# Designing a minibinder for an Asp23/Gls24 protein

The target is a bacterial Asp23/Gls24 family envelope stress response protein.

Target sequence: MTIERNNNKGNVSITMDAIASIAGNAATECYGVVGLVPKTGFRATVAELLRIENYKKGVFARETKSGVEVEMYLLVAYGLKITEVVSEVQKKVKYVLEKTLDIKFKSINVFVKGIKIL

Starting binder sequence: DDPDEGINRVVVDLDVHVADAPSAEAALRFHRALRDYLRDERRDFAKQPNIRVEIILRLISRDGAVLRQFHAIYDRNEGTESLN

The two are predicted to dock like this:
Amino acid sequence: MTIERNNNKGNVSITMDAIASIAGNAATECYGVVGLVPKTGFRATVAELLRIENYKKGVFARETKSGVEVEMYLLVAYGLKITEVVSEVQKKVKYVLEKTLDIKFKSINVFVKGIKIL
Amino acid sequence: DDPDEGINRVVVDLDVHVADAPSAEAALRFHRALRDYLRDERRDFAKQPNIRVEIILRLISRDGAVLRQFHAIYDRNEGTESLN
Repeated sequence: MTIERNNNKGNVSITMDAIASIAGNAATECYGVVGLVPKTGFRATVAELLRIENYKKGVFARETKSGVEVEMYLLVAYGLKITEVVSEVQKKVKYVLEKTLDIKFKSINVFVKGIKIL
Repeated sequence: DDPDEGINRVVVDLDVHVADAPSAEAALRFHRALRDYLRDERRDFAKQPNIRVEIILRLISRDGAVLRQFHAIYDRNEGTESLN
């Protein structure tokens, strides 16, 4: 974990893909998060899942007039309070991104697409 | 202005696939249990006024038909629910 700083005024170019990757890493570290899933269809055949890097694209970031909007698609472990798990994800993602990058958020939206018994 | 600025969404969007169609009563009891489970956490979220919670639950038959659907939205203004 590193805070980017310059003693002089400098420019840091941050892509939406970088934001999504950082957010995804932060989310998968949260207790109760089984993993990230695709926004559409979780039922691809095993062969499709094996050849598709899209299974790792359960997080999207876009810039808006009001700031960055992050969307996340998760599986949550059975037996936990879903809203508690999600709240921790939202807090962790916000903390990591604000600490690492100086960005303004519009919102961090979490979609629970399934509950998995471990 | 964006009226959704600063409002985080939590969407529970579940498809439950069943081998046999449950009775209407069984489906409703499951739906109520999930709703009641999330309602308690809604009180704790009241300390965080910038959250909207949506619950979408679909029971899906073996052939892909939606047997039942529940959709509730809980925010500061009002809650809404529907059951198909």

All structures and binding effects here are model predictions, and experiments might show something different.

## Helix 1 and the start of the binder chain

What does reversing a charge in the binder's helix 1 with E41K do? It is predicted to destabilize the complex greatly. E41 lies against the target's K81 and hydrogen-bonds to both the side chain and backbone of T83. The variant cannot be placed reliably, but lysine plausibly forfeits those bonds and repels K81.

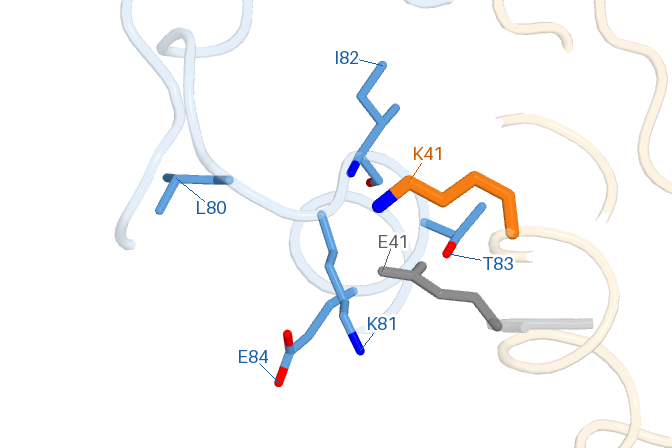
E41K laid onto the earlier design's pose near target K81 and T83, with the old side chain gray, the new one orange and target residues blue. Dashes in these pictures mark polar contacts in a single prediction; the text follows the consensus of the predictions, so the two can differ.

How does N8V, in strand 1, fare? Strong destabilization is predicted, and the binding position becomes uncertain. N8 touches the target's Q90 and I108 and hydrogen-bonds to the I108 backbone, a bond that valine's nonpolar side chain cannot make.

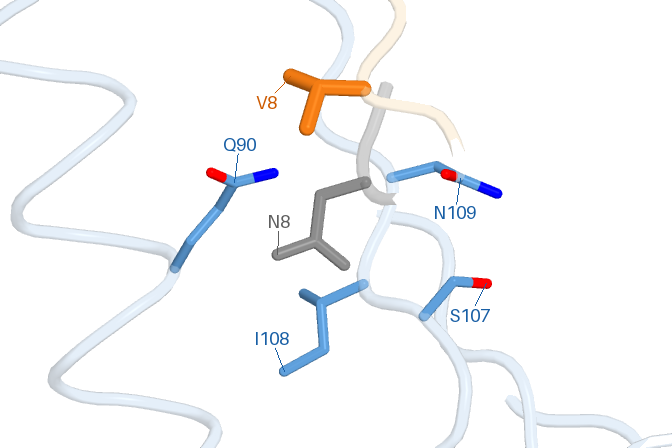
N8V near target Q90 and I108.

What about lengthening an acidic loop residue with D2E? The variant is predicted to destabilize the complex. D2 rests against the target's S66 and forms a salt bridge with K106. Glutamate keeps the charge, so reach may matter, though the variant's placement is too uncertain to tell.

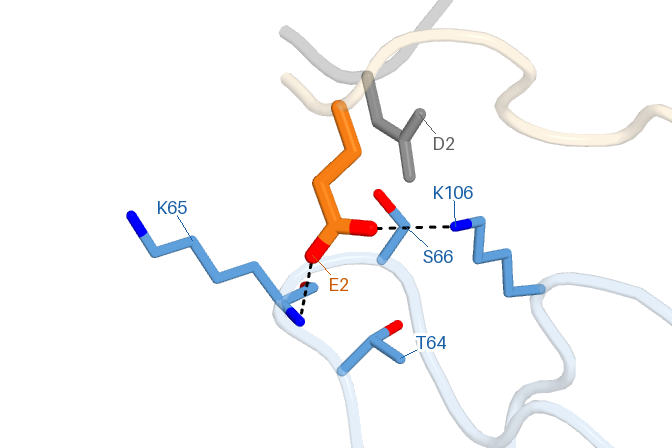
D2E near target S66 and K106.

## Strand 2 and the margins of the interface

What happens when I51Q puts an amide on strand 2? This substitution is predicted to stabilize the complex. I51 has no lasting contact with the target, whereas glutamine hydrogen-bonds to the target's Q90, while the binder's R9 loses its backbone bond to that residue. Pairing two amides seems a worthwhile trade, and I51Q joins the parent sequence, the best design so far and the basis for the next variant.

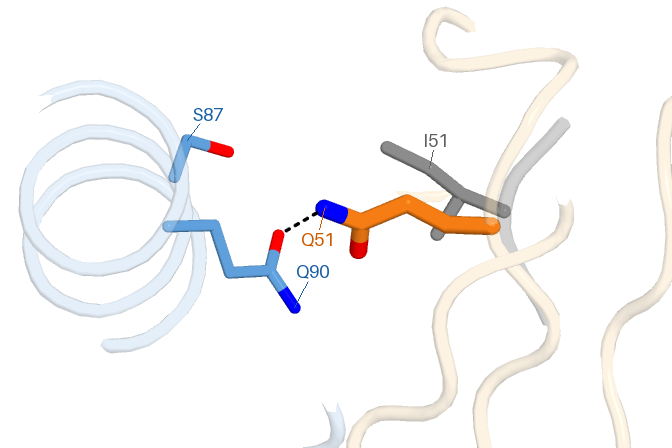
I51Q near target S87 and Q90.

How does the binder's opening loop respond to E5P? The prediction is a less stable complex. Proline still touches the target's S66 but gives up E5's salt bridge with K104, and the binder's D2 loses its bridge with K106. Those losses may contribute in this parent sequence, which keeps E5.

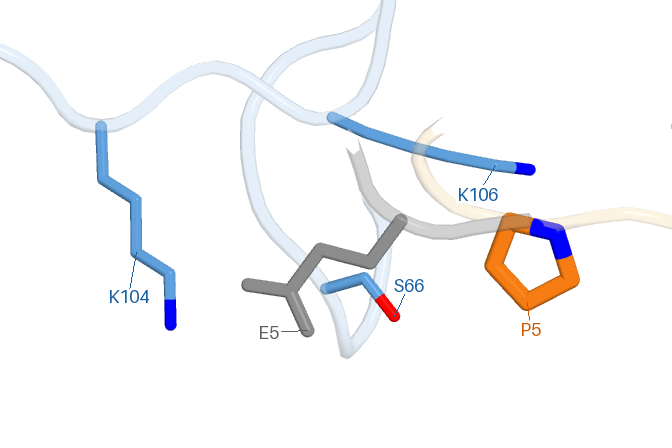
E5P near target S66, K104 and K106.

And a proline in strand 1, H17P? It is predicted to stabilize the complex and is carried forward. Neither residue contacts the target consistently in this comparison, although the binder's F45 gains contact with the target's I82. Any benefit is probably indirect, perhaps through a more constrained backbone.

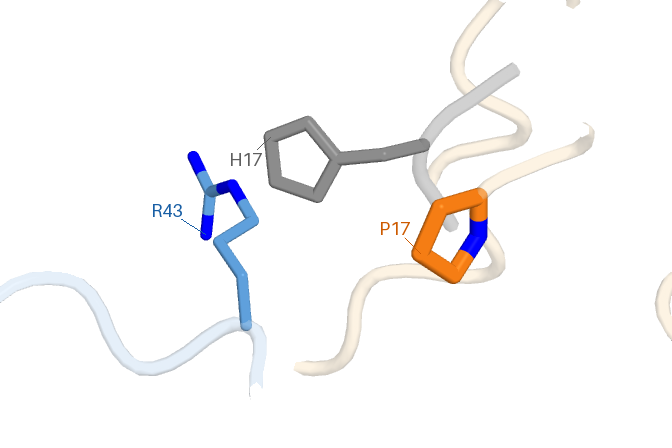
H17P near target R43.

What does the more polar I7T do in the opening loop? Predicted stability is essentially unchanged, so I7 stays. Isoleucine only grazes the target's K106, S107 and N109, and threonine grazes the first two, suggesting that this side chain contributes little. The binder's F45 also loses contact with target I82, at no evident cost.

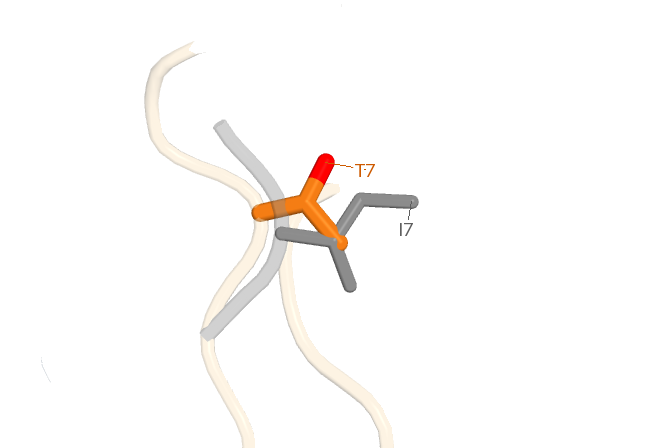
I7T, with no target residue close enough to be drawn.

How does E5P behave now that the parent sequence includes P17? This time it is predicted to leave stability about the same, and it is not adopted. Contacts with the target's S66 and K104 disappear, as do the links from binder D2 and G6 to target K106. The contacts do not explain why the two E5P variants differ, so these salt bridges cannot be assumed essential.

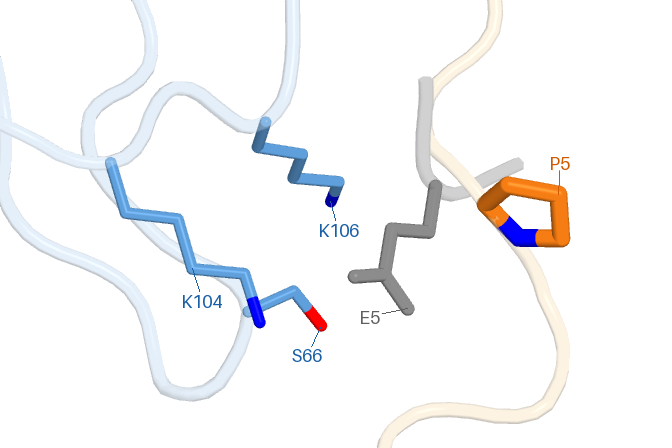
E5P near target S66, K104 and K106.

## Helix 1 and the surface around target I82

What follows from swapping aromatic rings with Y37W? The complex is predicted to be much less stable. Y37 nestles against the target's Y78, G79 and I82 and hydrogen-bonds to the backbone of G79 and L80. Tryptophan keeps only the I82 contact. Despite new contacts from the binder's V12 and Q48, the site appears to need tyrosine's shape and hydroxyl group.

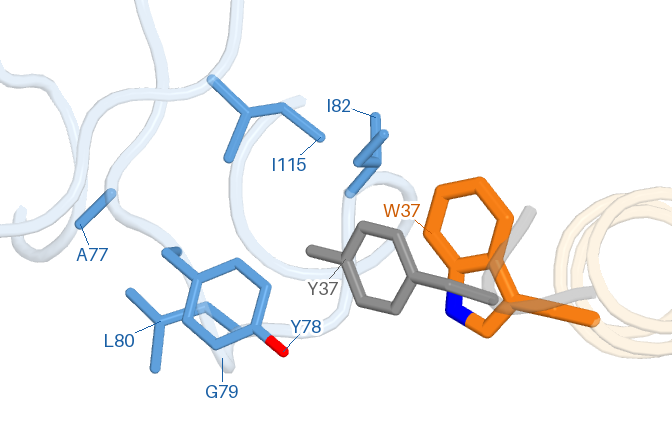
Y37W near target Y78, G79, L80 and I82.

What does R42F do farther along the helix? Stabilization is predicted, and F42 enters the parent sequence. Arginine makes no lasting contact, while phenylalanine settles against the target's I82 and T83, probably burying nonpolar surface. The binder's E41 and R9 lose some contacts, but L34 reaches target I115, and L38 and Y37 gain interactions with I82.

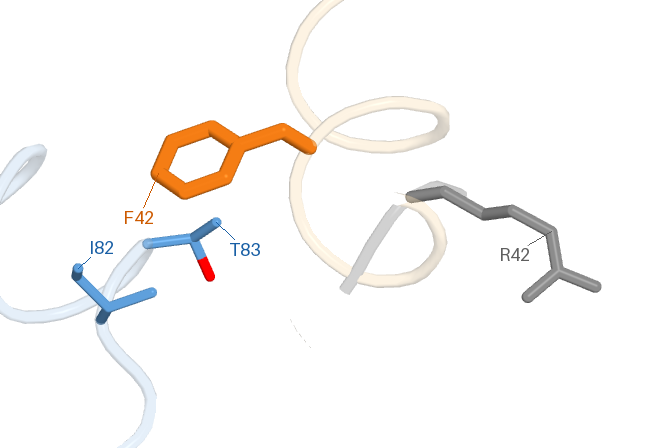
R42F near target I82 and T83.

## The binder's strands

What if Q51I restores the original strand 2 residue? The reversal is predicted to destabilize the complex. Isoleucine merely brushes the target's Q90, to which glutamine hydrogen-bonds. The binder's R9 regains its backbone bond to Q90, while N8 loses contact there. Substitutions in both directions thus favor Q51, which stays.

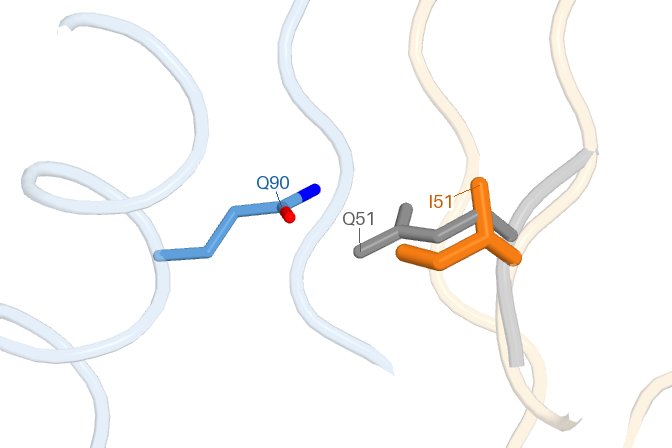
Q51I near target Q90.

How does a charge in strand 1, L14R, affect things? It is predicted to destabilize the complex severely. L14 lies across the target's V112, K113, G114 and I115, and arginine trades all this for a hydrogen bond to the I115 backbone. The binder's E41 also loses its salt bridge with target K81. A long, charged side chain likely suits this mostly nonpolar patch poorly.

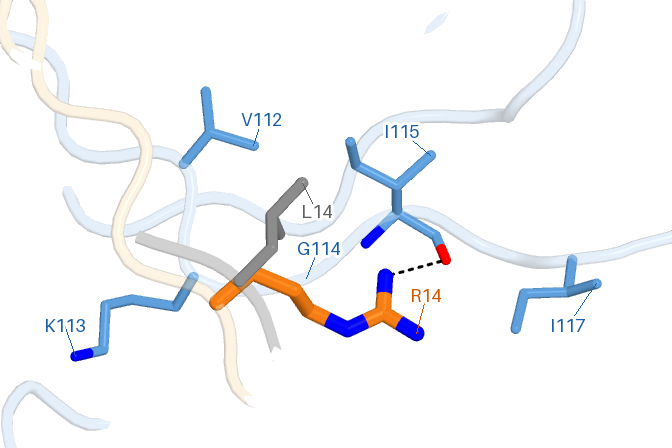
L14R near target V112, K113, G114 and I115.

What about D13Y next door? A large drop in stability is predicted. Tyrosine preserves the backbone hydrogen bond with the target's V112, but replaces D13's salt bridge to K113 with simple contact. The binder's L14 also loses its hold on V112, K113 and G114, so both lost charge pairing and disturbed packing may be responsible.

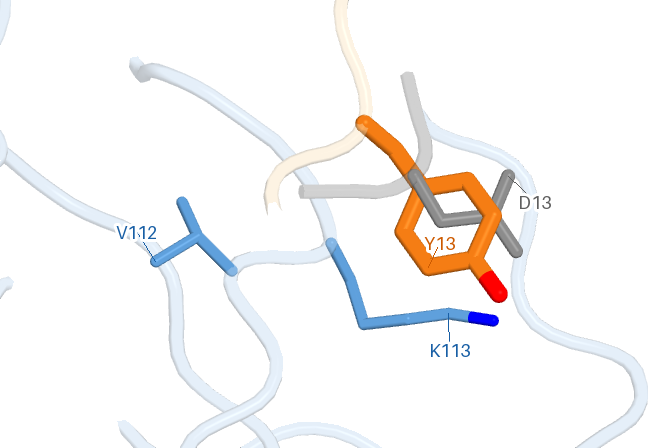
D13Y near target V112 and K113.

Where does L14P leave the complex? Its predicted stability hardly changes, and L14 is retained. Proline loses the target's V112 and K113 but still covers G114 and I115, while binder D15 and E41 gain contacts with target R43 and T83, respectively. Alongside L14R, this suggests that nonpolar contact at G114 and I115 matters more than leucine itself.

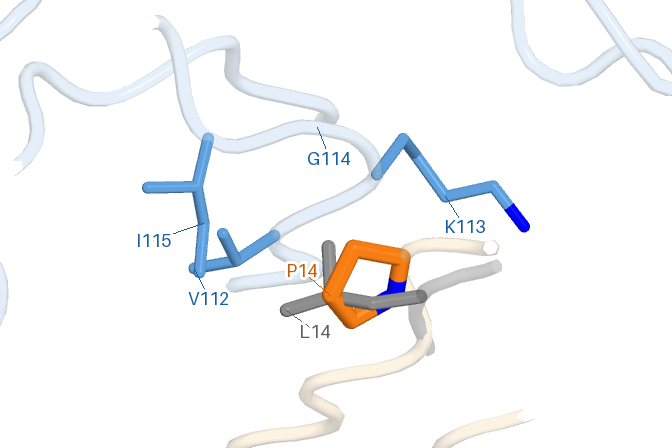
L14P near target V112, K113, G114 and I115.

## Along the face of helix 1

What comes of placing an acid in the helix with F42D? The variant is predicted to be strongly destabilizing. Aspartate loses the ring's contacts with the target's I82 and T83, and the binder's L34 no longer reaches target I115. With both charged residues tried here faring worse than phenylalanine, a hydrophobic side chain looks like the better match.

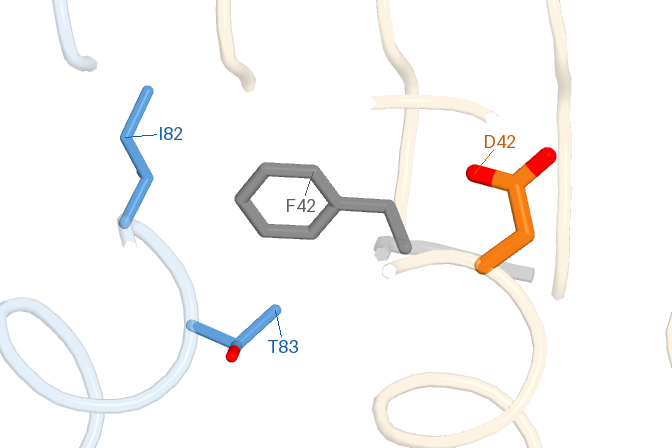
F42D near target I82 and T83.

How does the bulkier L34F compare? It is predicted neither to stabilize nor to destabilize the complex appreciably, so L34 remains. Leucine sits against the target's Y78 and I115, whereas phenylalanine only skims I115. Binder L38 loses target I82, and E41 loses its salt bridge with target K81. The contacts do not explain why these losses are tolerated.

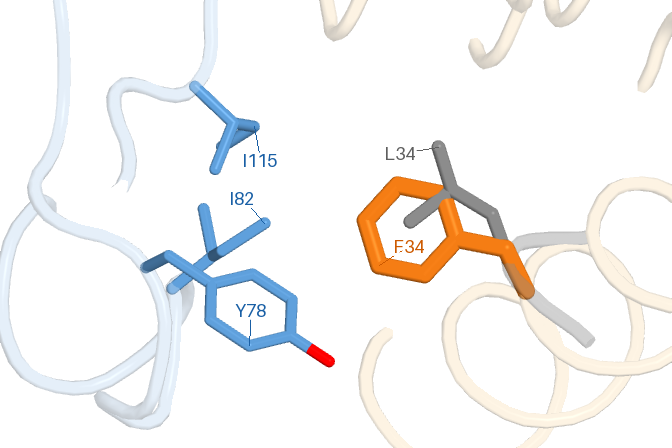
L34F near target Y78, I82 and I115.

And exchanging a ring for a charge with F30R? No real change in stability is predicted, and the parent sequence keeps F30. Its ring has only glancing contact with the target's Y78 and I115. Arginine has no lasting contact, and binder L34 loses I115. Position 30 is probably too peripheral to matter much.

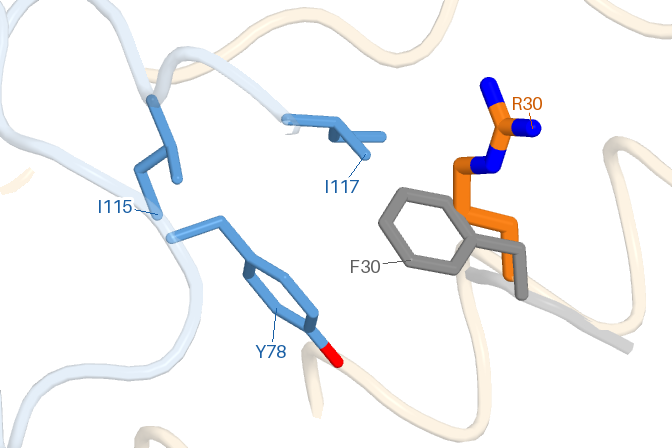
F30R near target Y78, I115 and I117.

## Strand 1 beside target Q90

What does N8E do? It is predicted to destabilize the complex. The variant keeps a hydrogen bond to the target's I108 backbone but shifts contact from Q90 to S107, and binder G6 loses its backbone bond with target K106. Since both valine and glutamate fall short, asparagine's small, neutral amide seems to fit this spot particularly well.

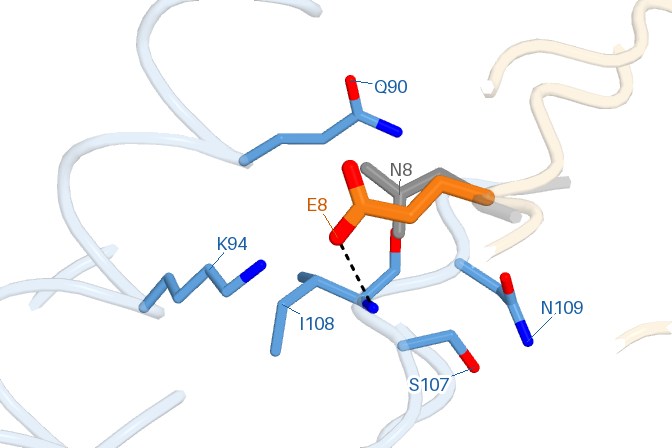
N8E near target Q90, S107 and I108.

## What the target asks of a binder

The best design overall carries I51Q, H17P and R42F. It is predicted to form a much more stable complex than the starting binder, with a confidently modelled interface.

Final binder sequence: DDPDEGINRVVVDLDVPVADAPSAEAALRFHRALRDYLRDEFRDFAKQPNQRVEIILRLISRDGAVLRQFHAIYDRNEGTESLN

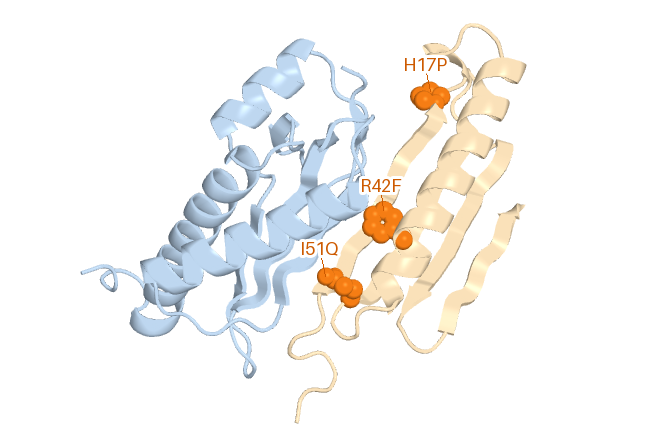
The final complex, with the target pale blue, the binder pale orange and side chains that differ from the start as orange spheres.

The predictions favor a binder strand that pairs with the target's V110 and V112 through the backbones of R9, V11 and D13. Along it, they favor asparagine at 8 beside target Q90 and I108, an acid at 13 facing target K113, and a nonpolar residue at 14 over target G114 and I115. From strand 2, glutamine at 51 supplies a hydrogen bond to target Q90.

On helix 1, the preferred residues are tyrosine at 37 to bond with the target backbone around L80, glutamate at 41 for target K81 and T83, and phenylalanine at 42 against target I82 and T83. Aspartate is preferred to glutamate at binder position 2, and proline at 17 seems to help indirectly.

Binder positions 7, 30 and 34 tolerate the substitutions tried, while proline at 5 depends on context. The predictions argue against charged side chains like those tried at 14 and 42, lysine at 41, and replacements that disturb the polar contacts at 8, 13, 37 and 51.